Engineer: Which surface of the target does this binder cover?

Analyst: A patch of helices and an adjoining loop, where hydrophobic side chains lie among acidic ones. The target is a barstar (barnase inhibitor) domain-containing protein from Bacteroidaceae. Every structure and binding outcome discussed here is computed rather than measured.

Engineer: The target sequence, possibly a single domain, is: MIMDDFKIDIFEQETGNSFPLFYTLNKKETCNLYNHFCDKMNIKELHVSSFELFQRKGVPLNDFNALNEEFKFMNLLSFLKVNCDFIFINWDNFQTIDKMCTQDFSNYFYDIWFPSSDDILLFSFYMDFIIMIRHDGVIYYIK

The starting 70-residue minibinder is: MKEELDAMFEGVENLSEEEAYALLDELVDFVLNDPSLSEEEQREKAAKYRFYYLRRYKALVYVKKRRARR

Predicted structure:
């Protein structure tokens, strides 16, 4: 489920604070990242969902699960030895992508990714890494 | 359509999973028997209701559980 008024309203109601700053990519910017994804995955175009493709080609990460009480997104990045100042969140087949500060994404992870509801792909701008977090918390990656 | 669907979802997070799926089946049956829609329109609308309903139910259940922990 995308970063819509439902998630924003619940956060502000529960905390009294503004939701973390994010930017929704326009069509051109989304297309650019789709091309980066296709290049990274060595495909010409998607013929199945990006999540289905990634489950076939990605490396399962058995030591981490997003449902685990101790899970922190920044710890996952450290384990994989990757970093980025801004994380990109693909909610679907590259139709809706949000950009936000990576530290904010980690700090507010459970206000953004809803268990059982959300499957997401996460990446840096040039696709130095791609991470999938499935709605059941199972994690795949490509580096 | 959002306001209508939001009204339909009031309190669904209090239903068991079995009850929530039973309610979804009733909604789908209502759409599939709507005489104002063609067969194709019925199937398309029913598919949209299944998709939106299930995602919203799961999100509301999560929010309820999260609030109970706080």
């Amino acid at each position: 489920m995308i970063m819509d008024d439902f998630k924003i309203d619940i956060f502000e109601q529960e905390t009294g604070n503004s939701f973390p700053l994010f930017y929704t990519l326009n069509k051109k910017e989304t297309c650019n990242l789709y091309n980066h994804f296709c290049d990274k995955m060595n495909i010409k175009e998607l013929h199945v969902s990006s999540f289905e493709l990634f489950q076939r080609k990605g490396v399962p990460l058995n030591d981490f699960n997003a449902l685990n009480e101790e899970f922190k997104f920044m710890n996952l990045l450290s384990f994989l030895k990757v970093n980025c100042d801004f994380i990109f969140i693909n909610w679907d087949n590259f139709q809706t992508i949000d950009k936000m500060c990576t530290q904010d994404f980690s700090n507010y992870f459970y206000d953004i990714w809803f268990p059982s509801s959300d499957d997401i792909l996460l990446f840096s701008f040039y696709m130095d890494f791609i991470i999938m977090i499935r709605h059941d918390g199972v994690i795949y990656y490509i580096k | 359509m959002k306001e209508e669907l939001d009204a339909m979802f009031e309190g669904v997070e209090n239903l068991s999973e079995e009850e929530a799926y039973a309610l979804l089946d009733e909604l789908v049956d209502f759409v599939l028997n709507d005489p104002s829609l063609s067969e194709e329109e019925q199937r398309e609308k029913a598919a949209k209701y299944r998709f939106y309903y299930l995602r919203r139910y799961k999100a509301l259940v999560y929010v309820k559980k999260r609030r109970a922990r706080r």

How do they meet?

Analyst: Mainly through the binder's third helix. Its R56, A59, L60 and V63 cover target F6, I10 and F114, while its R66, R67 and R70 form salt bridges with target E14. Changes are always in the binder, and each design is compared with the parent, the best so far.

Engineer: What about Y to I at position 62 and R to N at position 67?

Analyst: Y62 rests on target F114 and P115 and hydrogen-bonds to the Y110 backbone, while R67 pairs with target E14. The design is predicted to bind more weakly. It has no reliable placement, perhaps because both a hydroxyl and a positive charge disappear.

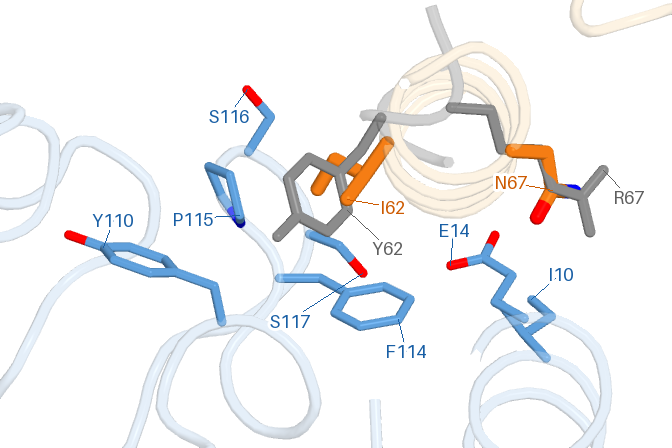
Y to I at position 62 and R to N at position 67, overlaid on the parent's pose near target E14, Y110 and F114, with old side chains gray, new ones orange and target residues blue. Dashes in these pictures mark polar contacts in a single prediction; the discussion ignores those that don't recur across predictions.

Engineer: And R to Y at position 56, R to H at position 67 and R to K at position 70?

Analyst: R56 touches target F6, and the other arginines pair with target E14. The calculation strongly disfavors this design and leaves its position uncertain. Poorer charge pairing may contribute, since histidine is mostly neutral.

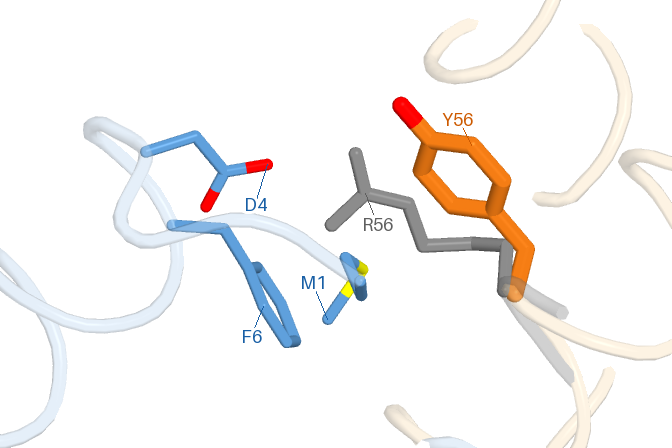
R to Y at position 56, overlaid on the parent's pose beside target D4 and F6.

Engineer: What of V to I at position 31, K to Y at position 48 and R to K at position 56?

Analyst: Of these, only R56 has a steady contact, with target F6. The design is predicted to bind far more tightly and becomes the parent. K56 keeps that contact, Y48 meets target M3, and I31 stays off the interface. The binder shifts, bringing its Y52 onto target D5 and F6 and its F51 onto target D92, while Y62 loses its backbone hydrogen bond. The newly engaged aromatic rings may explain the gain, but no single change can be credited.

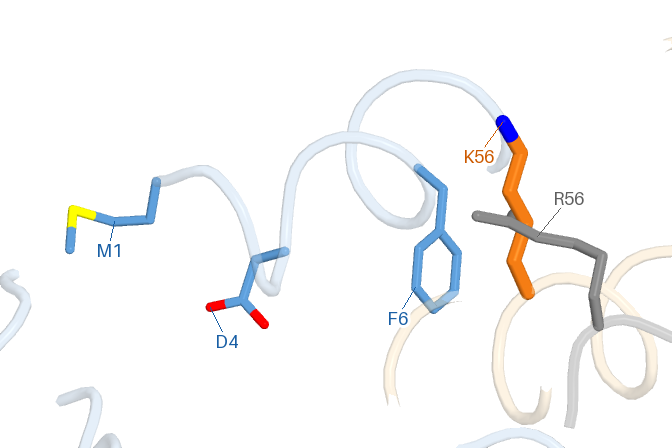
R to K at position 56, beside target D4 and F6.

Engineer: How about K to R at position 56 with K to P at position 58?

Analyst: K56 lies against target F6, and K58 against target S116 and S117. Predicted binding is much weaker, with no dependable pose. Proline lacks a backbone amide hydrogen and probably disturbs the binding helix.

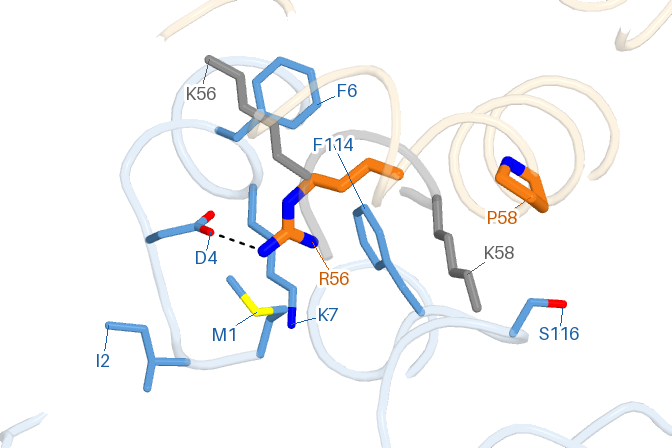
K to R at position 56 and K to P at position 58, near target F6 and S116.

Engineer: Take K to Q at position 56, A to S at position 59 and Y to F at position 62.

Analyst: K56 touches target F6, while A59 and Y62 share target F114. This combination is heavily disfavored by the calculation. No trustworthy contacts emerge, though polar serine may suit the hydrophobic patch poorly.

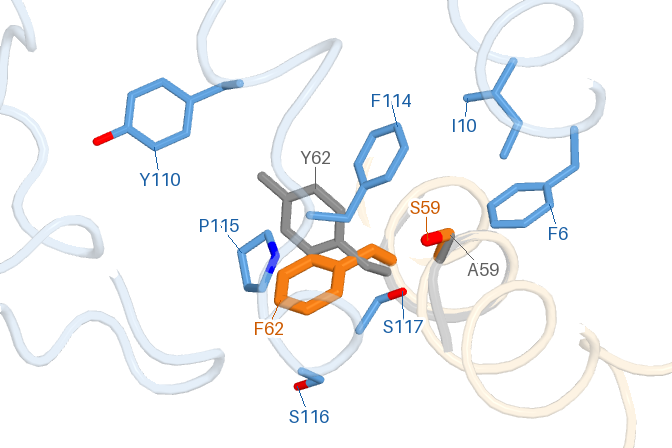
Y to F at position 62 and A to S at position 59, overlaid on the parent's pose by target F114 and P115.

Engineer: What happens with K to A at position 2 and A to S at position 59?

Analyst: K2 forms a salt bridge with target D5, and A59 sits on target F114. The design is predicted to bind far more weakly. S59 hydrogen-bonds to target S117, but the salt bridge goes and the binder shifts, pulling Y52 off target D5 and F6. The new bond apparently cannot repay those losses.

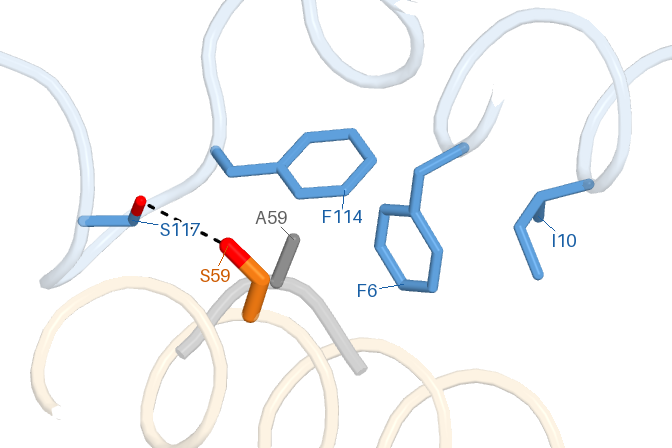
A to S at position 59, among target F6, F114 and S117.

Engineer: And F to Y at position 51, A to M at position 59 and R to H at position 66?

Analyst: F51 touches target M3 and D92, A59 touches target F114, and R66 bonds to target E14, D111 and the Y110 backbone. The calculation disfavors this by a wide margin. M59 reaches target F6, K7 and I10 too, but the pose moves, Y51 only grazes the target and H66 disengages. Methionine's bulk may displace the helix.

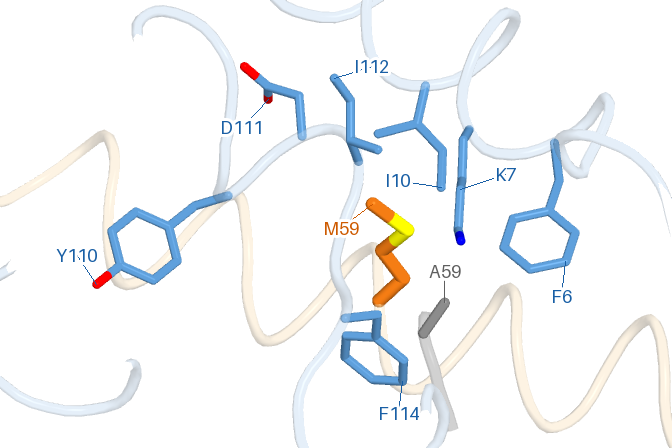
A to M at position 59, among target F6, K7, I10 and F114.

Engineer: Consider Y to R at position 52 and L to M at position 60.

Analyst: Y52 lies on target M3 and F6 and hydrogen-bonds to D5, while L60 meets target I10. The design is predicted to bind more weakly. R52 gains a salt bridge to target D4, but M60 only brushes I10. Lost hydrophobic packing probably outweighs the charge pair.

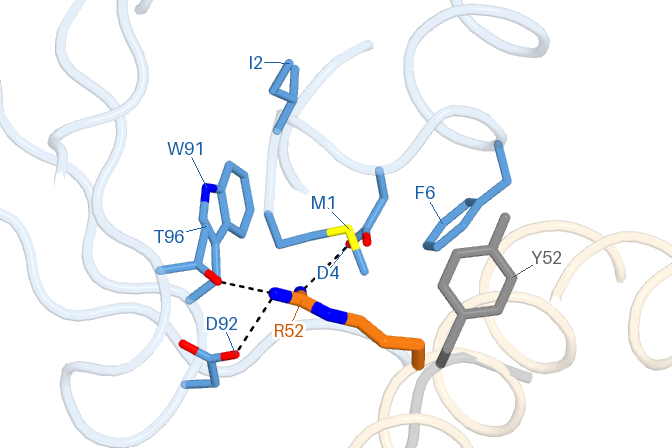
Y to R at position 52, near target D4 and F6.

Engineer: What about K to F at position 56 and R to H at position 66?

Analyst: K56 contacts target F6, and R66 bridges target E14 and D111. Much weaker binding is predicted, without a credible pose. Histidine probably lacks the reach and charge for that acidic pair.

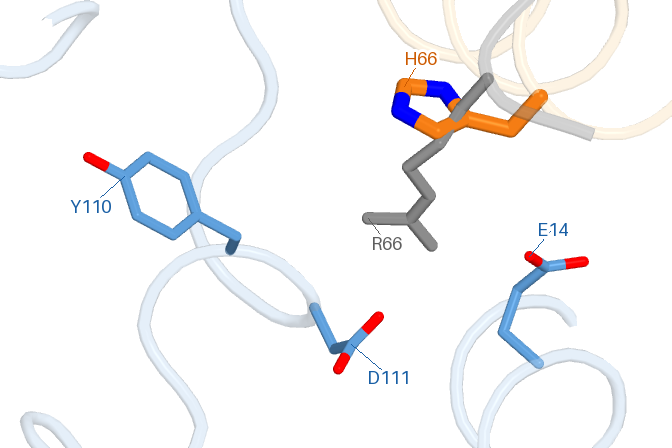
R to H at position 66, overlaid on the parent's pose by target E14, Y110 and D111.

Engineer: How do K to Y at position 2, F to L at position 51 and R to K at position 66 fare?

Analyst: K2 pairs with target D5, F51 touches target M3 and D92, and R66 holds target E14, Y110 and D111. The calculation strongly disfavors them. Y2 and L51 make no lasting contact, and K66 keeps only target D111, suggesting that lysine cannot replace arginine's branched hydrogen bonding.

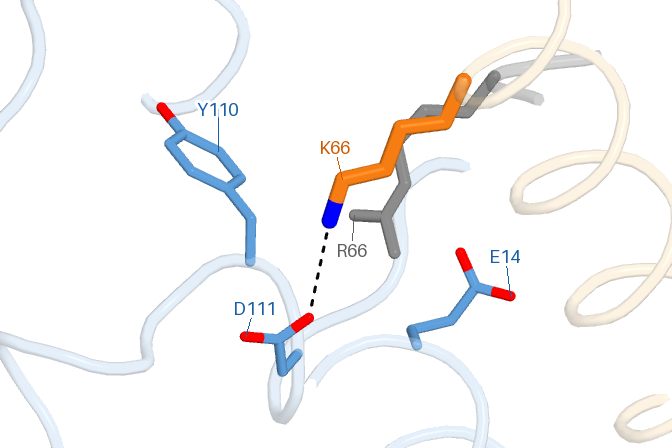
R to K at position 66, with target E14, Y110 and D111.

Engineer: And R to M at position 55, K to M at position 58 and R to K at position 66?

Analyst: R55 contacts target M3, F6 and S117, K58 lies along target S116 and S117, and R66 bridges the acidic pair. This design is predicted to bind far more weakly. Its placement is unresolved, but shedding positive charge plausibly hurts against an acidic target.

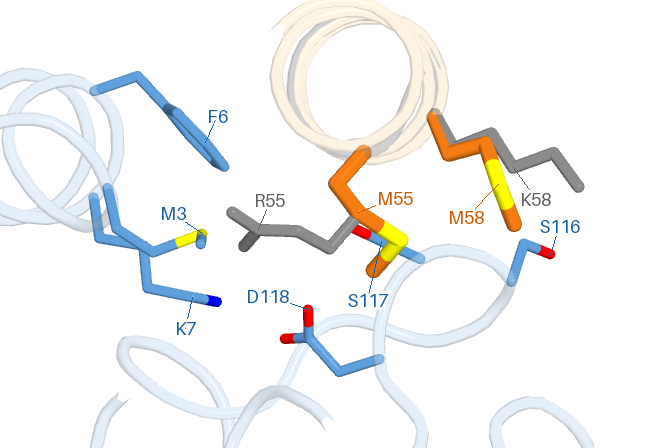
R to M at position 55 and K to M at position 58, overlaid on the parent's pose near target F6 and S117.

Engineer: Take Y to D at position 48, Y to Q at position 52 and K to R at position 56.

Analyst: Both tyrosines touch target M3, and Y52 and K56 touch target F6. The result is sharply disfavored by the calculation. R56 retains F6, but D48 disengages and Q52 just skims target D4. Losing the aromatic surfaces is a likely cost.

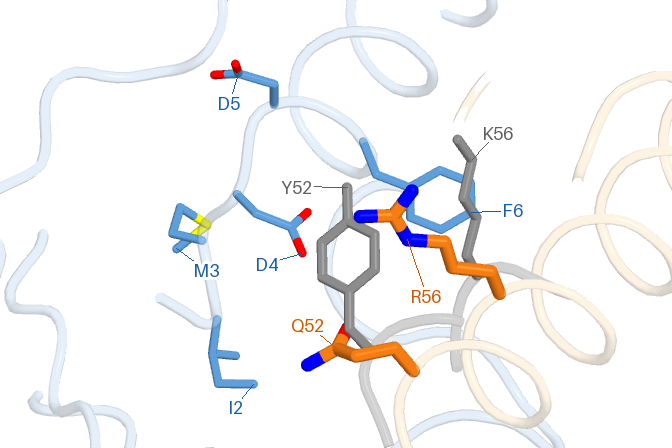
Y to Q at position 52 and K to R at position 56, near target D4 and F6.

Engineer: What of Y to I at position 48, Y to W at position 52 and K to R at position 58?

Analyst: The tyrosines together cover target M3, D5 and F6, and K58 meets target S116 and S117. Predicted binding is far weaker. R58 preserves those serine contacts, but neither I48 nor W52 holds the target, so an aromatic ring alone seems insufficient at 52.

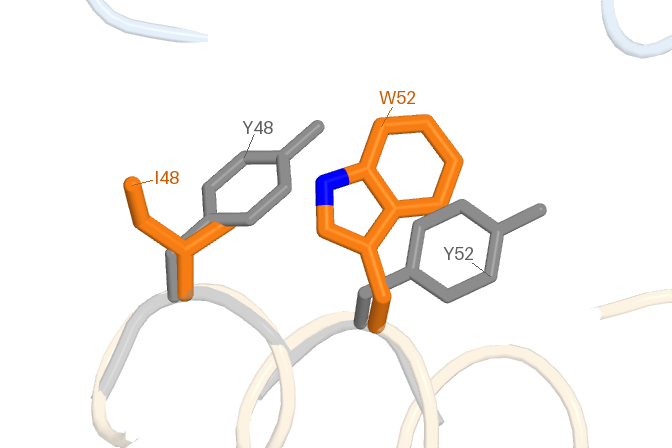
Y to W at position 52 and Y to I at position 48, with the parent overlaid on the new pose and no target residue close enough to draw.

Engineer: How about K to L at position 56 and Y to W at position 62?

Analyst: K56 leans on target F6, and Y62 on target F114 and P115. The calculation greatly disfavors the pair. With no reliable pose, contacts cannot explain why.

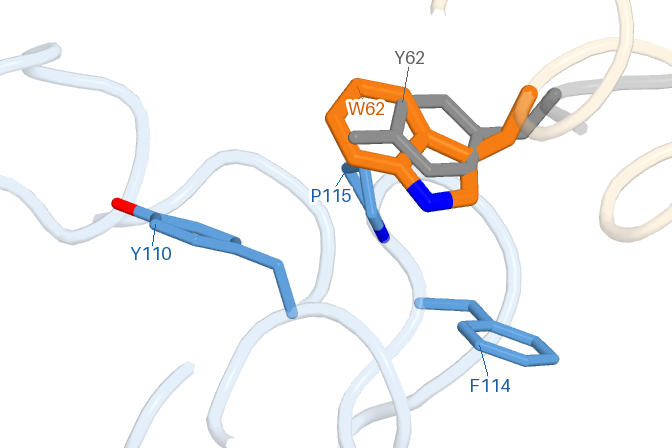
Y to W at position 62, beside target Y110, F114 and P115.

Engineer: Consider Y to V at position 52, R to W at position 55 and Y to F at position 62.

Analyst: Y52 and R55 share target M3 and F6, and Y62 covers target F114 and P115. The design is predicted to bind much more weakly. F62 keeps its packing, and W55 spreads over target I2, F6 and K7, hydrogen-bonding to S117 and D118. Yet V52 disengages and binder K2 loses target D5, which may matter more.

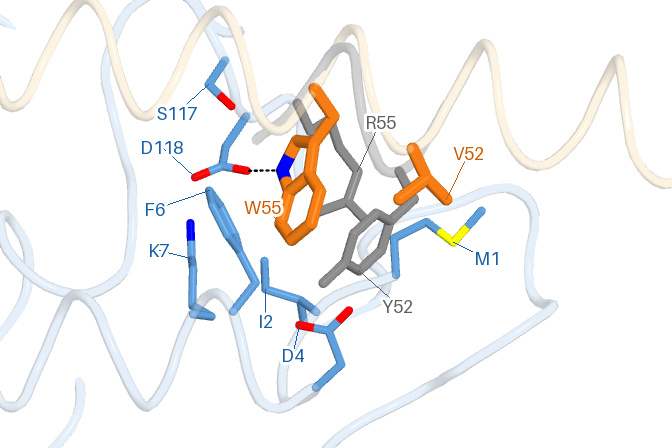
R to W at position 55 and Y to V at position 52, near target F6, S117 and D118.

Engineer: And A to S at position 59 with V to R at position 63?

Analyst: A59 touches target F114, and V63 touches target E14. These changes are strongly disfavored by the calculation, and no convincing arrangement appears. Arginine could in principle pair with E14, but both positions may need compact, nonpolar side chains.

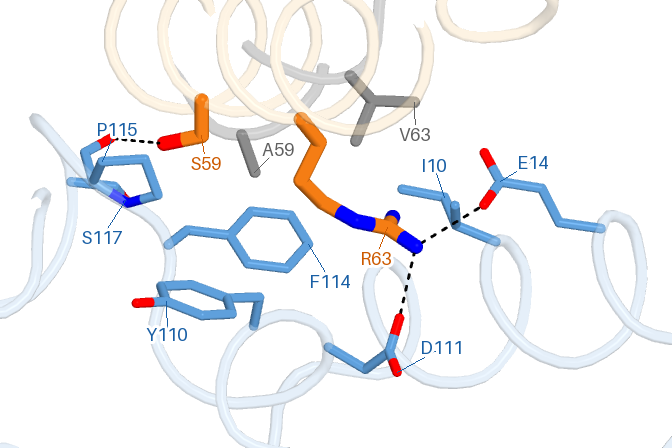
A to S at position 59 and V to R at position 63, near target E14 and F114.

Engineer: What about A to V at position 20 and Y to E at position 62?

Analyst: A20 has no steady target contact, and Y62 rests on target F114 and P115. The design is predicted to bind more tightly and becomes the parent. V20 stays off the interface, while E62 keeps the packing, presumably through its methylene groups. Binder K58 gains a hydrogen bond to the target S116 backbone, V63 meets target I10, and R66 settles against target Y110 but loses E14. Binder F51 also leaves target D92. These trades do not clearly explain the gain, and neither change is isolated.

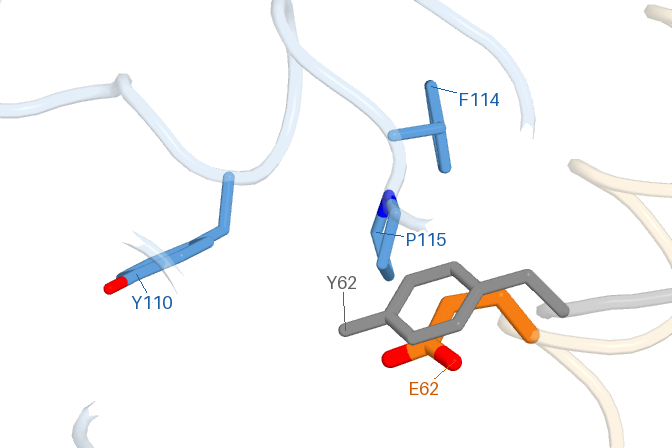
Y to E at position 62, beside target Y110, F114 and P115.

Engineer: Which design is best overall?

Analyst: That one, predicted to bind far more tightly than the start. It carries V20, I31, Y48, K56 and E62: MKEELDAMFEGVENLSEEEVYALLDELVDFILNDPSLSEEEQREKAAYYRFYYLRKYKALVEVKKRRARR

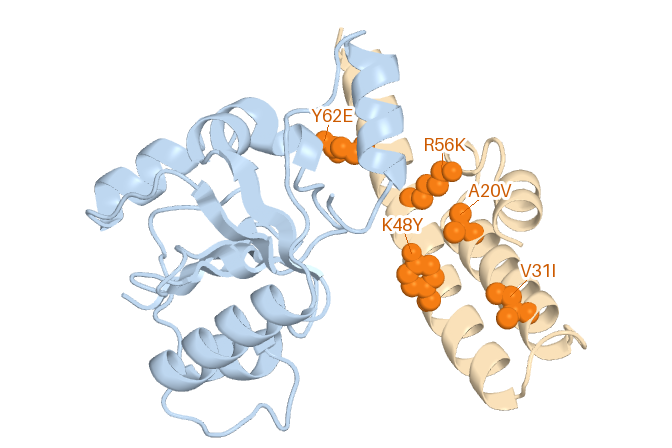
The final complex, with the target pale blue, the binder pale orange and side chains that differ from the start as orange spheres.

Engineer: So what does this target want from a binder?

Analyst: The predictions favor a helix with small A59 and nonpolar L60 and V63 over target F6, I10 and F114. Binder Y52, R55 and K56 also surround F6, with tyrosine's hydroxyl suited to target D5. Binder K58 and E62 follow the target loop, and position 62 need not be aromatic. Positive charges meet the acidic rim: binder K2 with target D5, R55 with target D4, and R67 and R70 with target E14. Arginine at 66 holds the target Y110 backbone.

The predictions disfavor designs that put proline in this helix, enlarge A59, replace Y52 or R66, or strip the rim's positive charges. Because the changes come in groups, each individual preference remains an inference.